A tryptophan in a loop of the target, an S1 motif domain-containing protein from Streptomyces, lay at the heart of the binding site, accompanied by two phenylalanines and several basic residues.

Target sequence: MGPLPGEYRVVGTITELATRPVPAKFPDTAPDREARLVLDVRAVRGFLGRRDPARLGCTRFFAAPGAAERFRVGDTVAVTVRRSRPWVARAVEPATGPQWRAGR

Starting minibinder, 76 residues: MKKFLKKPITAVDEDDETLIIPKDSLVAVEFIDNNLAVIYAYSKKKGKEYSLPVMVNSDSEARKKEIISGYVVERQ

This is the structural model for those sequences.
């Protein structure tokens, strides 16, 4: 399935991956946990097609903590982000085999 | 050292719902990498965090902070 309007799909190889506590940013807010991943970005696709990876603006993504259990450094993945929060991975999927080449 | 907005911002929650965060609101700033910083605000009324991405596009720490200083001021 291709990206929706306002979404980007970022394909790349994981170069760093860790689960981290997220300290509270504000008084009276709860700390959280997240997986942080860094990609060597190979391709970026938006709703209207391929985008220049240099214009994405970031190579670090914050995902649900379970991503660190599912993936390893060296894996090629597709990360789905929204344009409004491009550092926040809404999905992380394997980008292996024929389906990633569809470009959708 | 706390950071406060010098001007209102329109920020979004995780569902892309917007909120105008007024001048003088307490904020946090995170530098994601050399291209992107994020201003975060928390709304007690909504019980949610809101964010505004700011393109900083520099490997100079001083330049990135200069760009952010257009949005925030530090106080006691």
């Amino acid at each position: 399935m291709g990206p929706l309007p306002g979404e980007y799909r970022v394909v790349g190889t994981i170069t760093e991956l860790a689960t981290r506590p997220v300290p509270a940013k504000f008084p009276d807010t709860a700390p959280d946990r997240e997986a942080r991943l860094v990609l060597d970005v190979r391709a970026v696709r938006g709703f209207l097609g391929r985008r220049d990876p240099a214009r994405l603006g970031c190579t670090r993504f914050f995902a649900a903590p379970g991503a660190a259990e599912r993936f390893r450094v060296g894996d090629t993945v597709a990360v789905t982000v929204r344009r409004s929060r491009p550092w926040v991975a809404r999905a992380v999927e394997p980008a292996t085999g024929p389906q990633w080449r569809a470009g959708r | 050292m706390k950071k406060f907005l010098k001007k209102p911002i329109t920020a979004v929650d995780e569902d892309d719902e917007t909120l105008i965060i007024p001048k003088d609101s307490l904020v946090a700033v995170e530098f994601i990498d050399n291209n992107l910083a994020v201003i975060y605000a928390y709304s007690k009324k909504k019980g949610k965090e809101y964010s505004l991405p700011v393109m900083v596009n520099s490997d100079s720490e001083a330049r990135k902070k200069e760009i952010i200083s257009g949005y925030v001021v530090e106080r006691q």

All structures and binding changes described here were computed, not measured. In the starting model, binder strand residues I32, L36, V38, S51 and P53 gathered around that tryptophan, W87, while Y40 hydrogen-bonded to it. Each mutant was made from the running best, initially this starting design.

## Mutant 1: E49->G

Binder E49, a strand residue salt-bridged to target K25, was changed to glycine. The calculation disfavored the mutant. G49 made no lasting target contact, and the separate bridge from binder E30 to target R36 also disappeared. Removing a charge pair and loosening the strand probably both contributed.

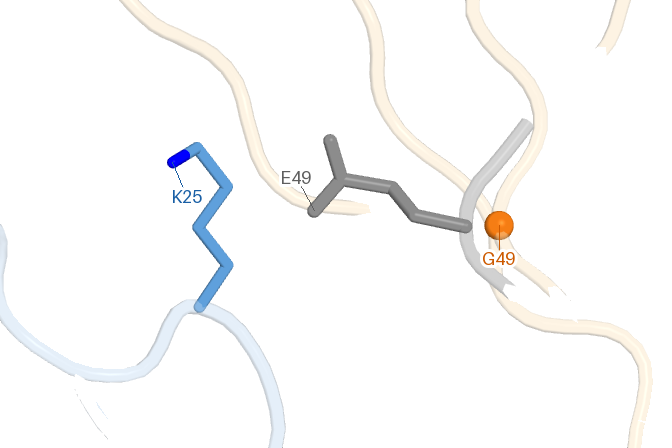
E49->G, with the old side chain in gray, the new residue in orange and target K25 in blue. Dashes in these pictures mark polar contacts in a single prediction; the description keeps to bonds found in a majority of the models.

## Mutant 2: I32->L

Leucine replaced binder I32, which rested against target R60, F62 and W87. This mutant was predicted to bind worse. L32 kept both aromatic contacts but met R60 only through a backbone hydrogen bond. Isoleucine's beta-branched shape, well suited to strands, may have fitted this spot more closely.

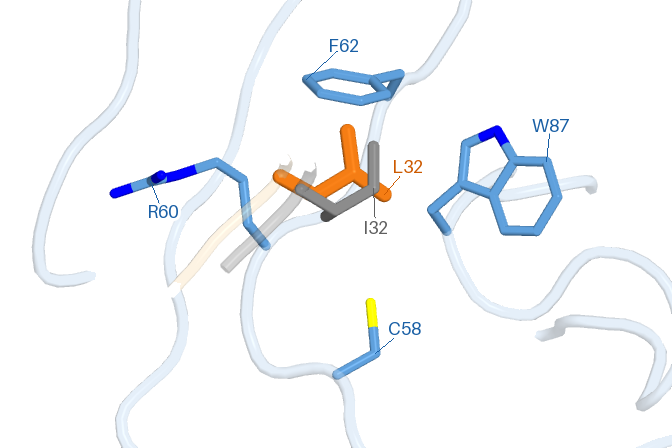
I32->L with target C58, R60, F62 and W87.

## Mutant 3: L36->Y

Binder L36, lying against target C58 and W87, became tyrosine. The change was disfavored by the calculation. Y36 touched target G57, C58 and P86 and hydrogen-bonded to the L56 backbone, but left W87. Binder D33 and Y40 lost hydrogen bonds too, suggesting that the larger ring disturbed the surrounding fit.

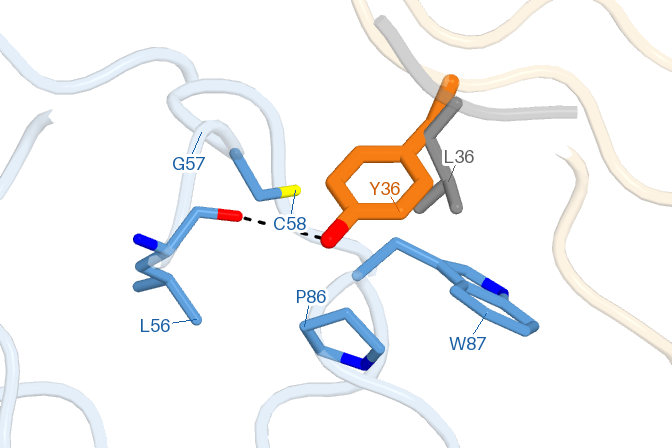
L36->Y with target L56, G57, C58, P86 and W87.

## Mutant 4: S51->Y

Tyrosine replaced binder S51, which hydrogen-bonded to target R85 and sat against W87. Predicted binding was far worse. The complex could not be modelled with confidence, so the new contacts were unknown; there may have been no room for a ring beside W87.

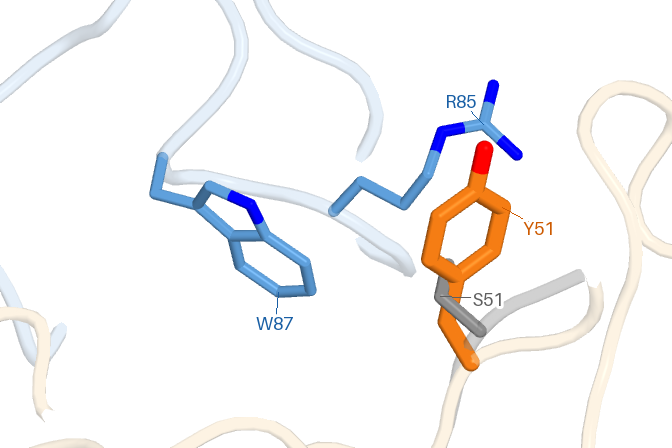
S51->Y with target R85 and W87.

## Mutant 5: Y50->D

Binder Y50, a strand residue that only grazed target R85, became aspartate. The calculation disfavored it. D50 grazed R85 too, while contacts elsewhere shifted in both directions. These offered no clear explanation, although aspartate's poor fit to strands may have mattered.

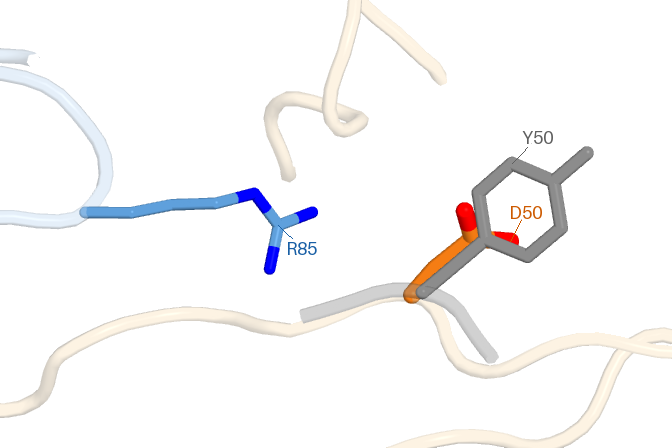
Y50->D beside target R85.

## Mutant 6: E30->K

Binder E30 formed a salt bridge with target R36 and leaned on F62; lysine reversed its charge. The mutant was predicted to bind worse. K30 retained F62 and paired with target E34 instead, but that bridge apparently could not substitute for the one to R36.

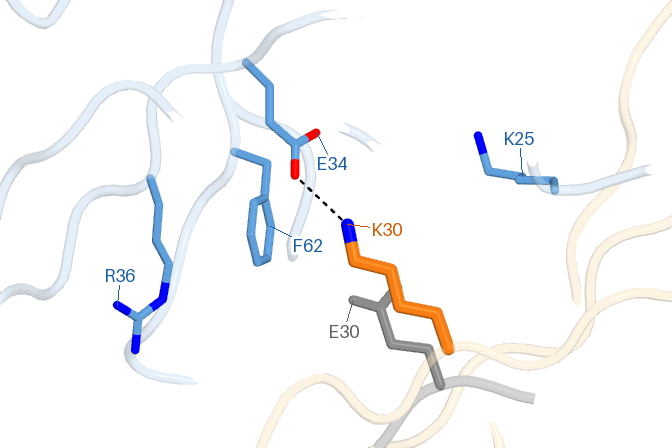
E30->K with target K25, E34, R36 and F62.

## Mutant 7: E30->Q

The same binder glutamate, the partner of target R36 and F62, was changed to glutamine. This was disfavored by the calculation, and no reliable binding arrangement emerged. Because glutamine is similar in size but neutral, the result pointed to a need for the negative charge.

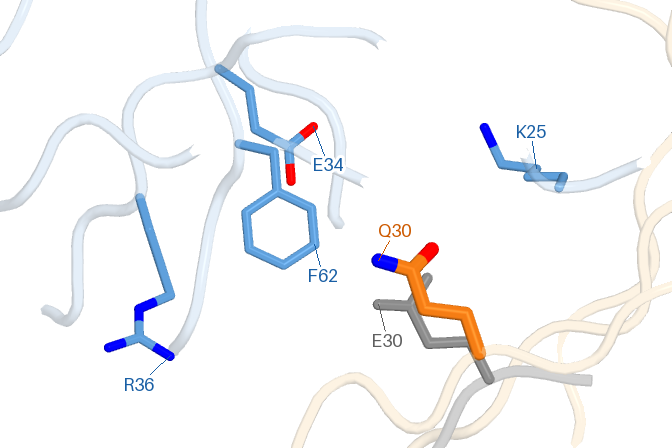
E30->Q with target K25, E34, R36 and F62.

## Mutant 8: V12->I

Isoleucine replaced binder V12, a strand residue with a backbone hydrogen bond to target R85. Worse binding was predicted. I12 lay against target S84 without that bond, and binder E30 lost its bridge to R36. The extra carbon may have nudged the binder out of position.

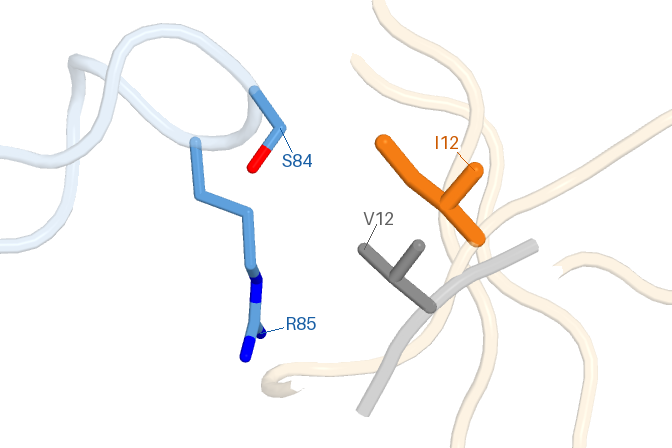
V12->I with target S84 and R85.

## Mutant 9: I32->R

Binder I32, in contact with target R60, F62 and W87, became arginine. The calculation disfavored the change. R32 kept the aromatic contacts and paired with target E34, but approached the positive R20, while binder E30 lost both its partners. Like leucine, arginine failed to pack against R60, so poorer fit plausibly added to charge repulsion.

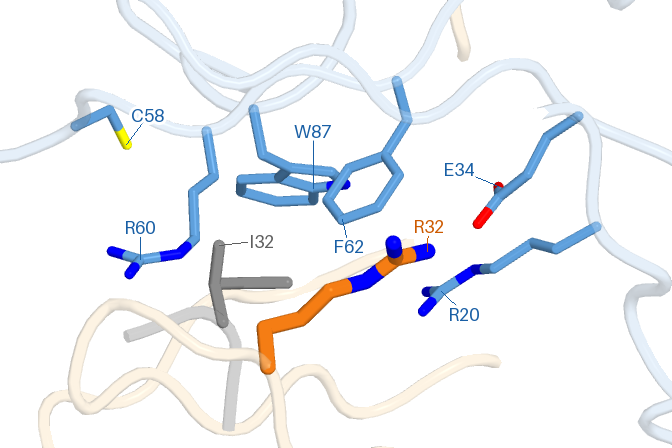
I32->R with target R20, E34, C58, R60, F62 and W87.

## Mutant 10: D13->E

Binder D13, a strand residue at the fringe of target R85, was lengthened to glutamate. Predicted binding was essentially unchanged, and the change was not kept. E13 stayed just as peripheral, and binder S51 lost its hydrogen bond to R85 at no evident cost.

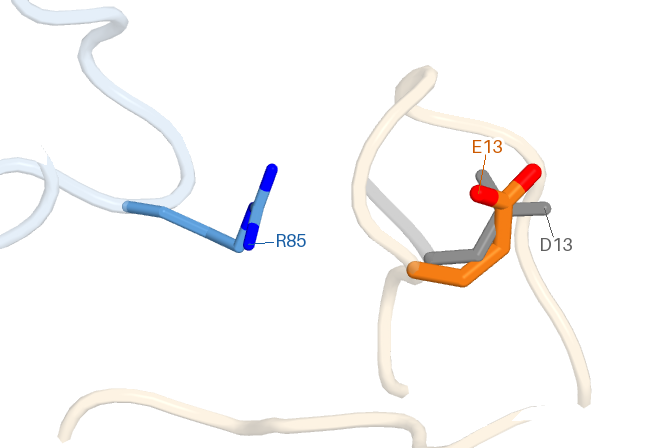
D13->E beside target R85.

## Mutant 11: I67->K

Lysine replaced binder I67, a helix residue without a persistent target contact. The mutant was favored by the calculation and became the running best. K67 did not engage the target either, so contacts did not explain the gain. An indirect effect through the helix was possible.

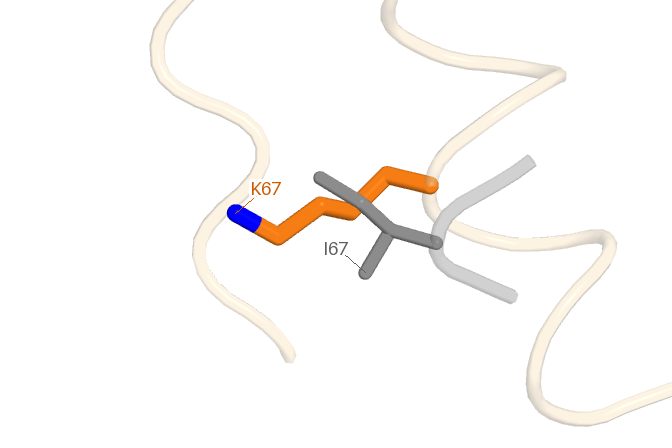
I67->K, with no target residue near enough to draw.

## Mutant 12: E14->K

In the running best, binder loop residue E14 only brushed target R82, R85 and R90; it was changed to lysine. This mutant was predicted to bind better, and K14 was carried forward with K67. K14 made a backbone hydrogen bond to R85, although binder E49 lost its bridge to K25 and S51 its bond to R85. Charge alone would argue against lysine near three arginines, so a better-placed loop backbone was a likelier cause.

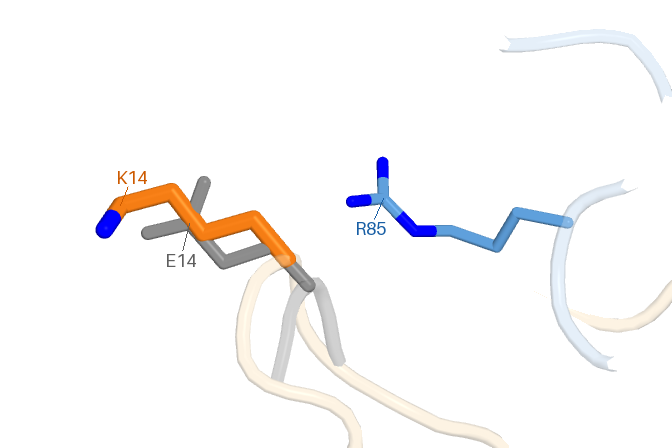
E14->K beside target R85.

## Mutant 13: A41->Y

Binder A41, a strand residue in marginal contact with target F26, became tyrosine. The calculation strongly disfavored it. Y41 gained no further hold on F26. Binder E49 recovered its bridge, but V12 and K14 lost their contacts with target R85, and P53 with P86. The bulky ring may have distorted the binder's fold.

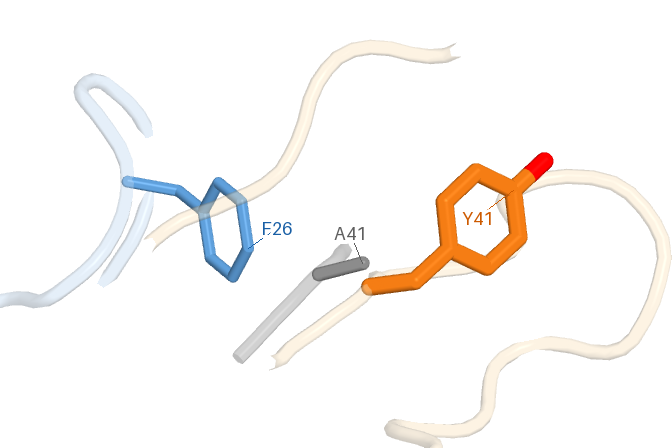
A41->Y beside target F26.

## Mutant 14: E30->M

Methionine replaced binder E30, which still paired with target R36 and touched F62. Far worse binding was predicted. M30 preserved only the F62 contact, and gains at binder Y40 and E49 did not compensate. As with lysine and glutamine, the missing carboxylate was the likely problem.

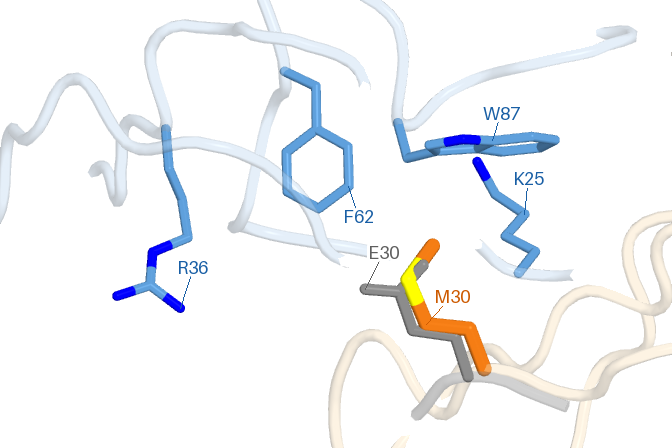
E30->M with target K25, R36, F62 and W87.

## Mutant 15: A62->E

Binder A62, in the helix and without a regular target partner, became glutamate. The calculation was indifferent, and alanine was retained. E62 found no partner either. Binder E30 came near the like-charged target E34, with no apparent net penalty.

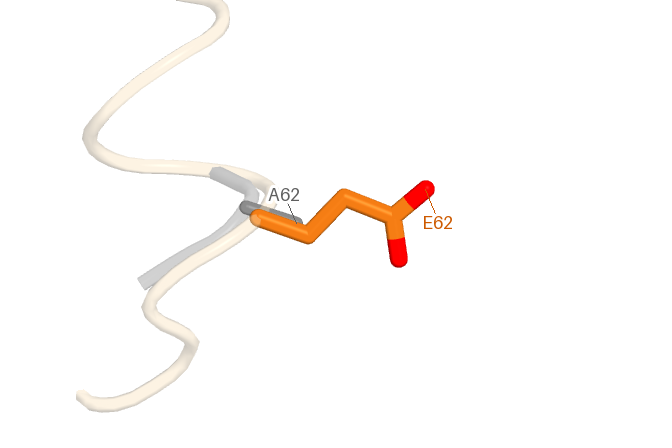
A62->E, with no target residue in drawing range.

## Mutant 16: T18->S

Serine replaced binder T18, a strand residue with no sustained target contact. The mutant was predicted to bind about equally well and was not adopted. S18 also stayed off the interface, where the lost methyl group seemed to matter little.

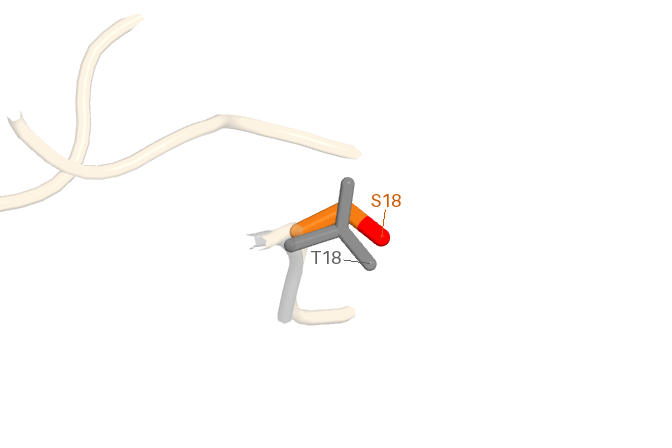
T18->S, with no target residue close enough to show.

## Mutant 17: K65->L

Binder K65, a helix residue with no consistent target contact, became leucine. The change was heavily disfavored by the calculation. No trustworthy model of the complex resulted, leaving no contacts to explain it. The hydrophobic side chain might have altered how the helix sat on the binder.

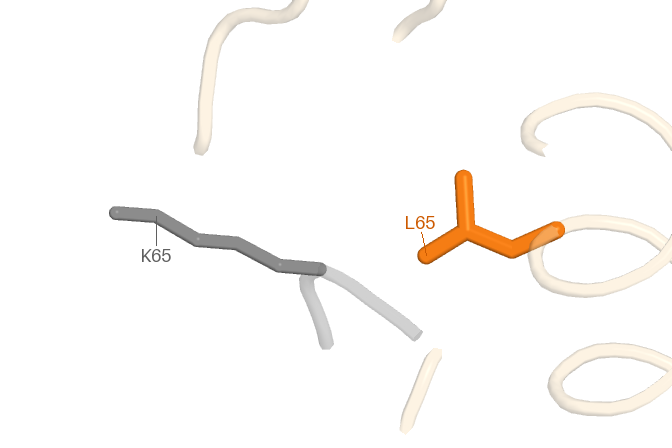
K65->L laid onto the earlier design's pose, with no target residue near enough to draw.

## The final design and the target's preferences

The overall best design combined I67->K and E14->K and was predicted to bind far better than the start, with a confidently modelled interface.

Final sequence: MKKFLKKPITAVDKDDETLIIPKDSLVAVEFIDNNLAVIYAYSKKKGKEYSLPVMVNSDSEARKKEKISGYVVERQ

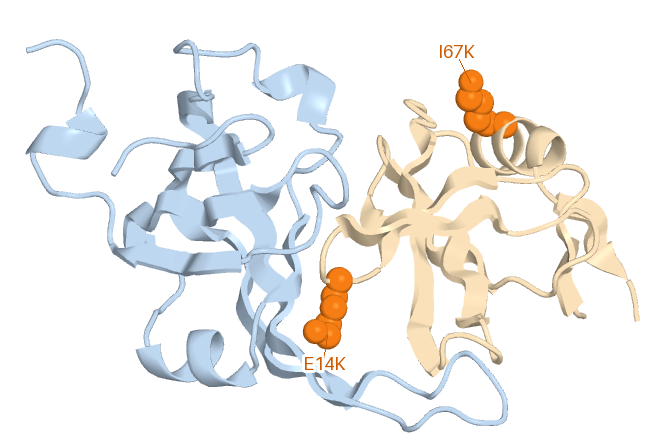
The final complex, with the target pale blue, the binder pale orange and the changed side chains, K14 and K67, as orange spheres.

The predictions favored a closely fitted, largely hydrophobic strand surface. Binder I32, L36, V38, S51 and P53 surrounded target W87, Y40 hydrogen-bonded to it, and L26, A28, Y40 and Y42 covered target F26. Among the residues tried, the preferences were isoleucine at 32, leucine at 36 and small side chains at 41 and 51.

Around this patch, the predictions favored glutamate at binder position 30, opposite target R36, and valine at 12 and lysine at 14, beside R85. Binder D16, never varied, paired with target R82. Lysine was also preferred at helix positions 65 and 67, away from the interface. The calculations argued against adding bulky rings at 36, 41 or 51, putting glycine at 49 or aspartate at 50, and giving up the negative charge at 30, even in exchange for a new salt bridge.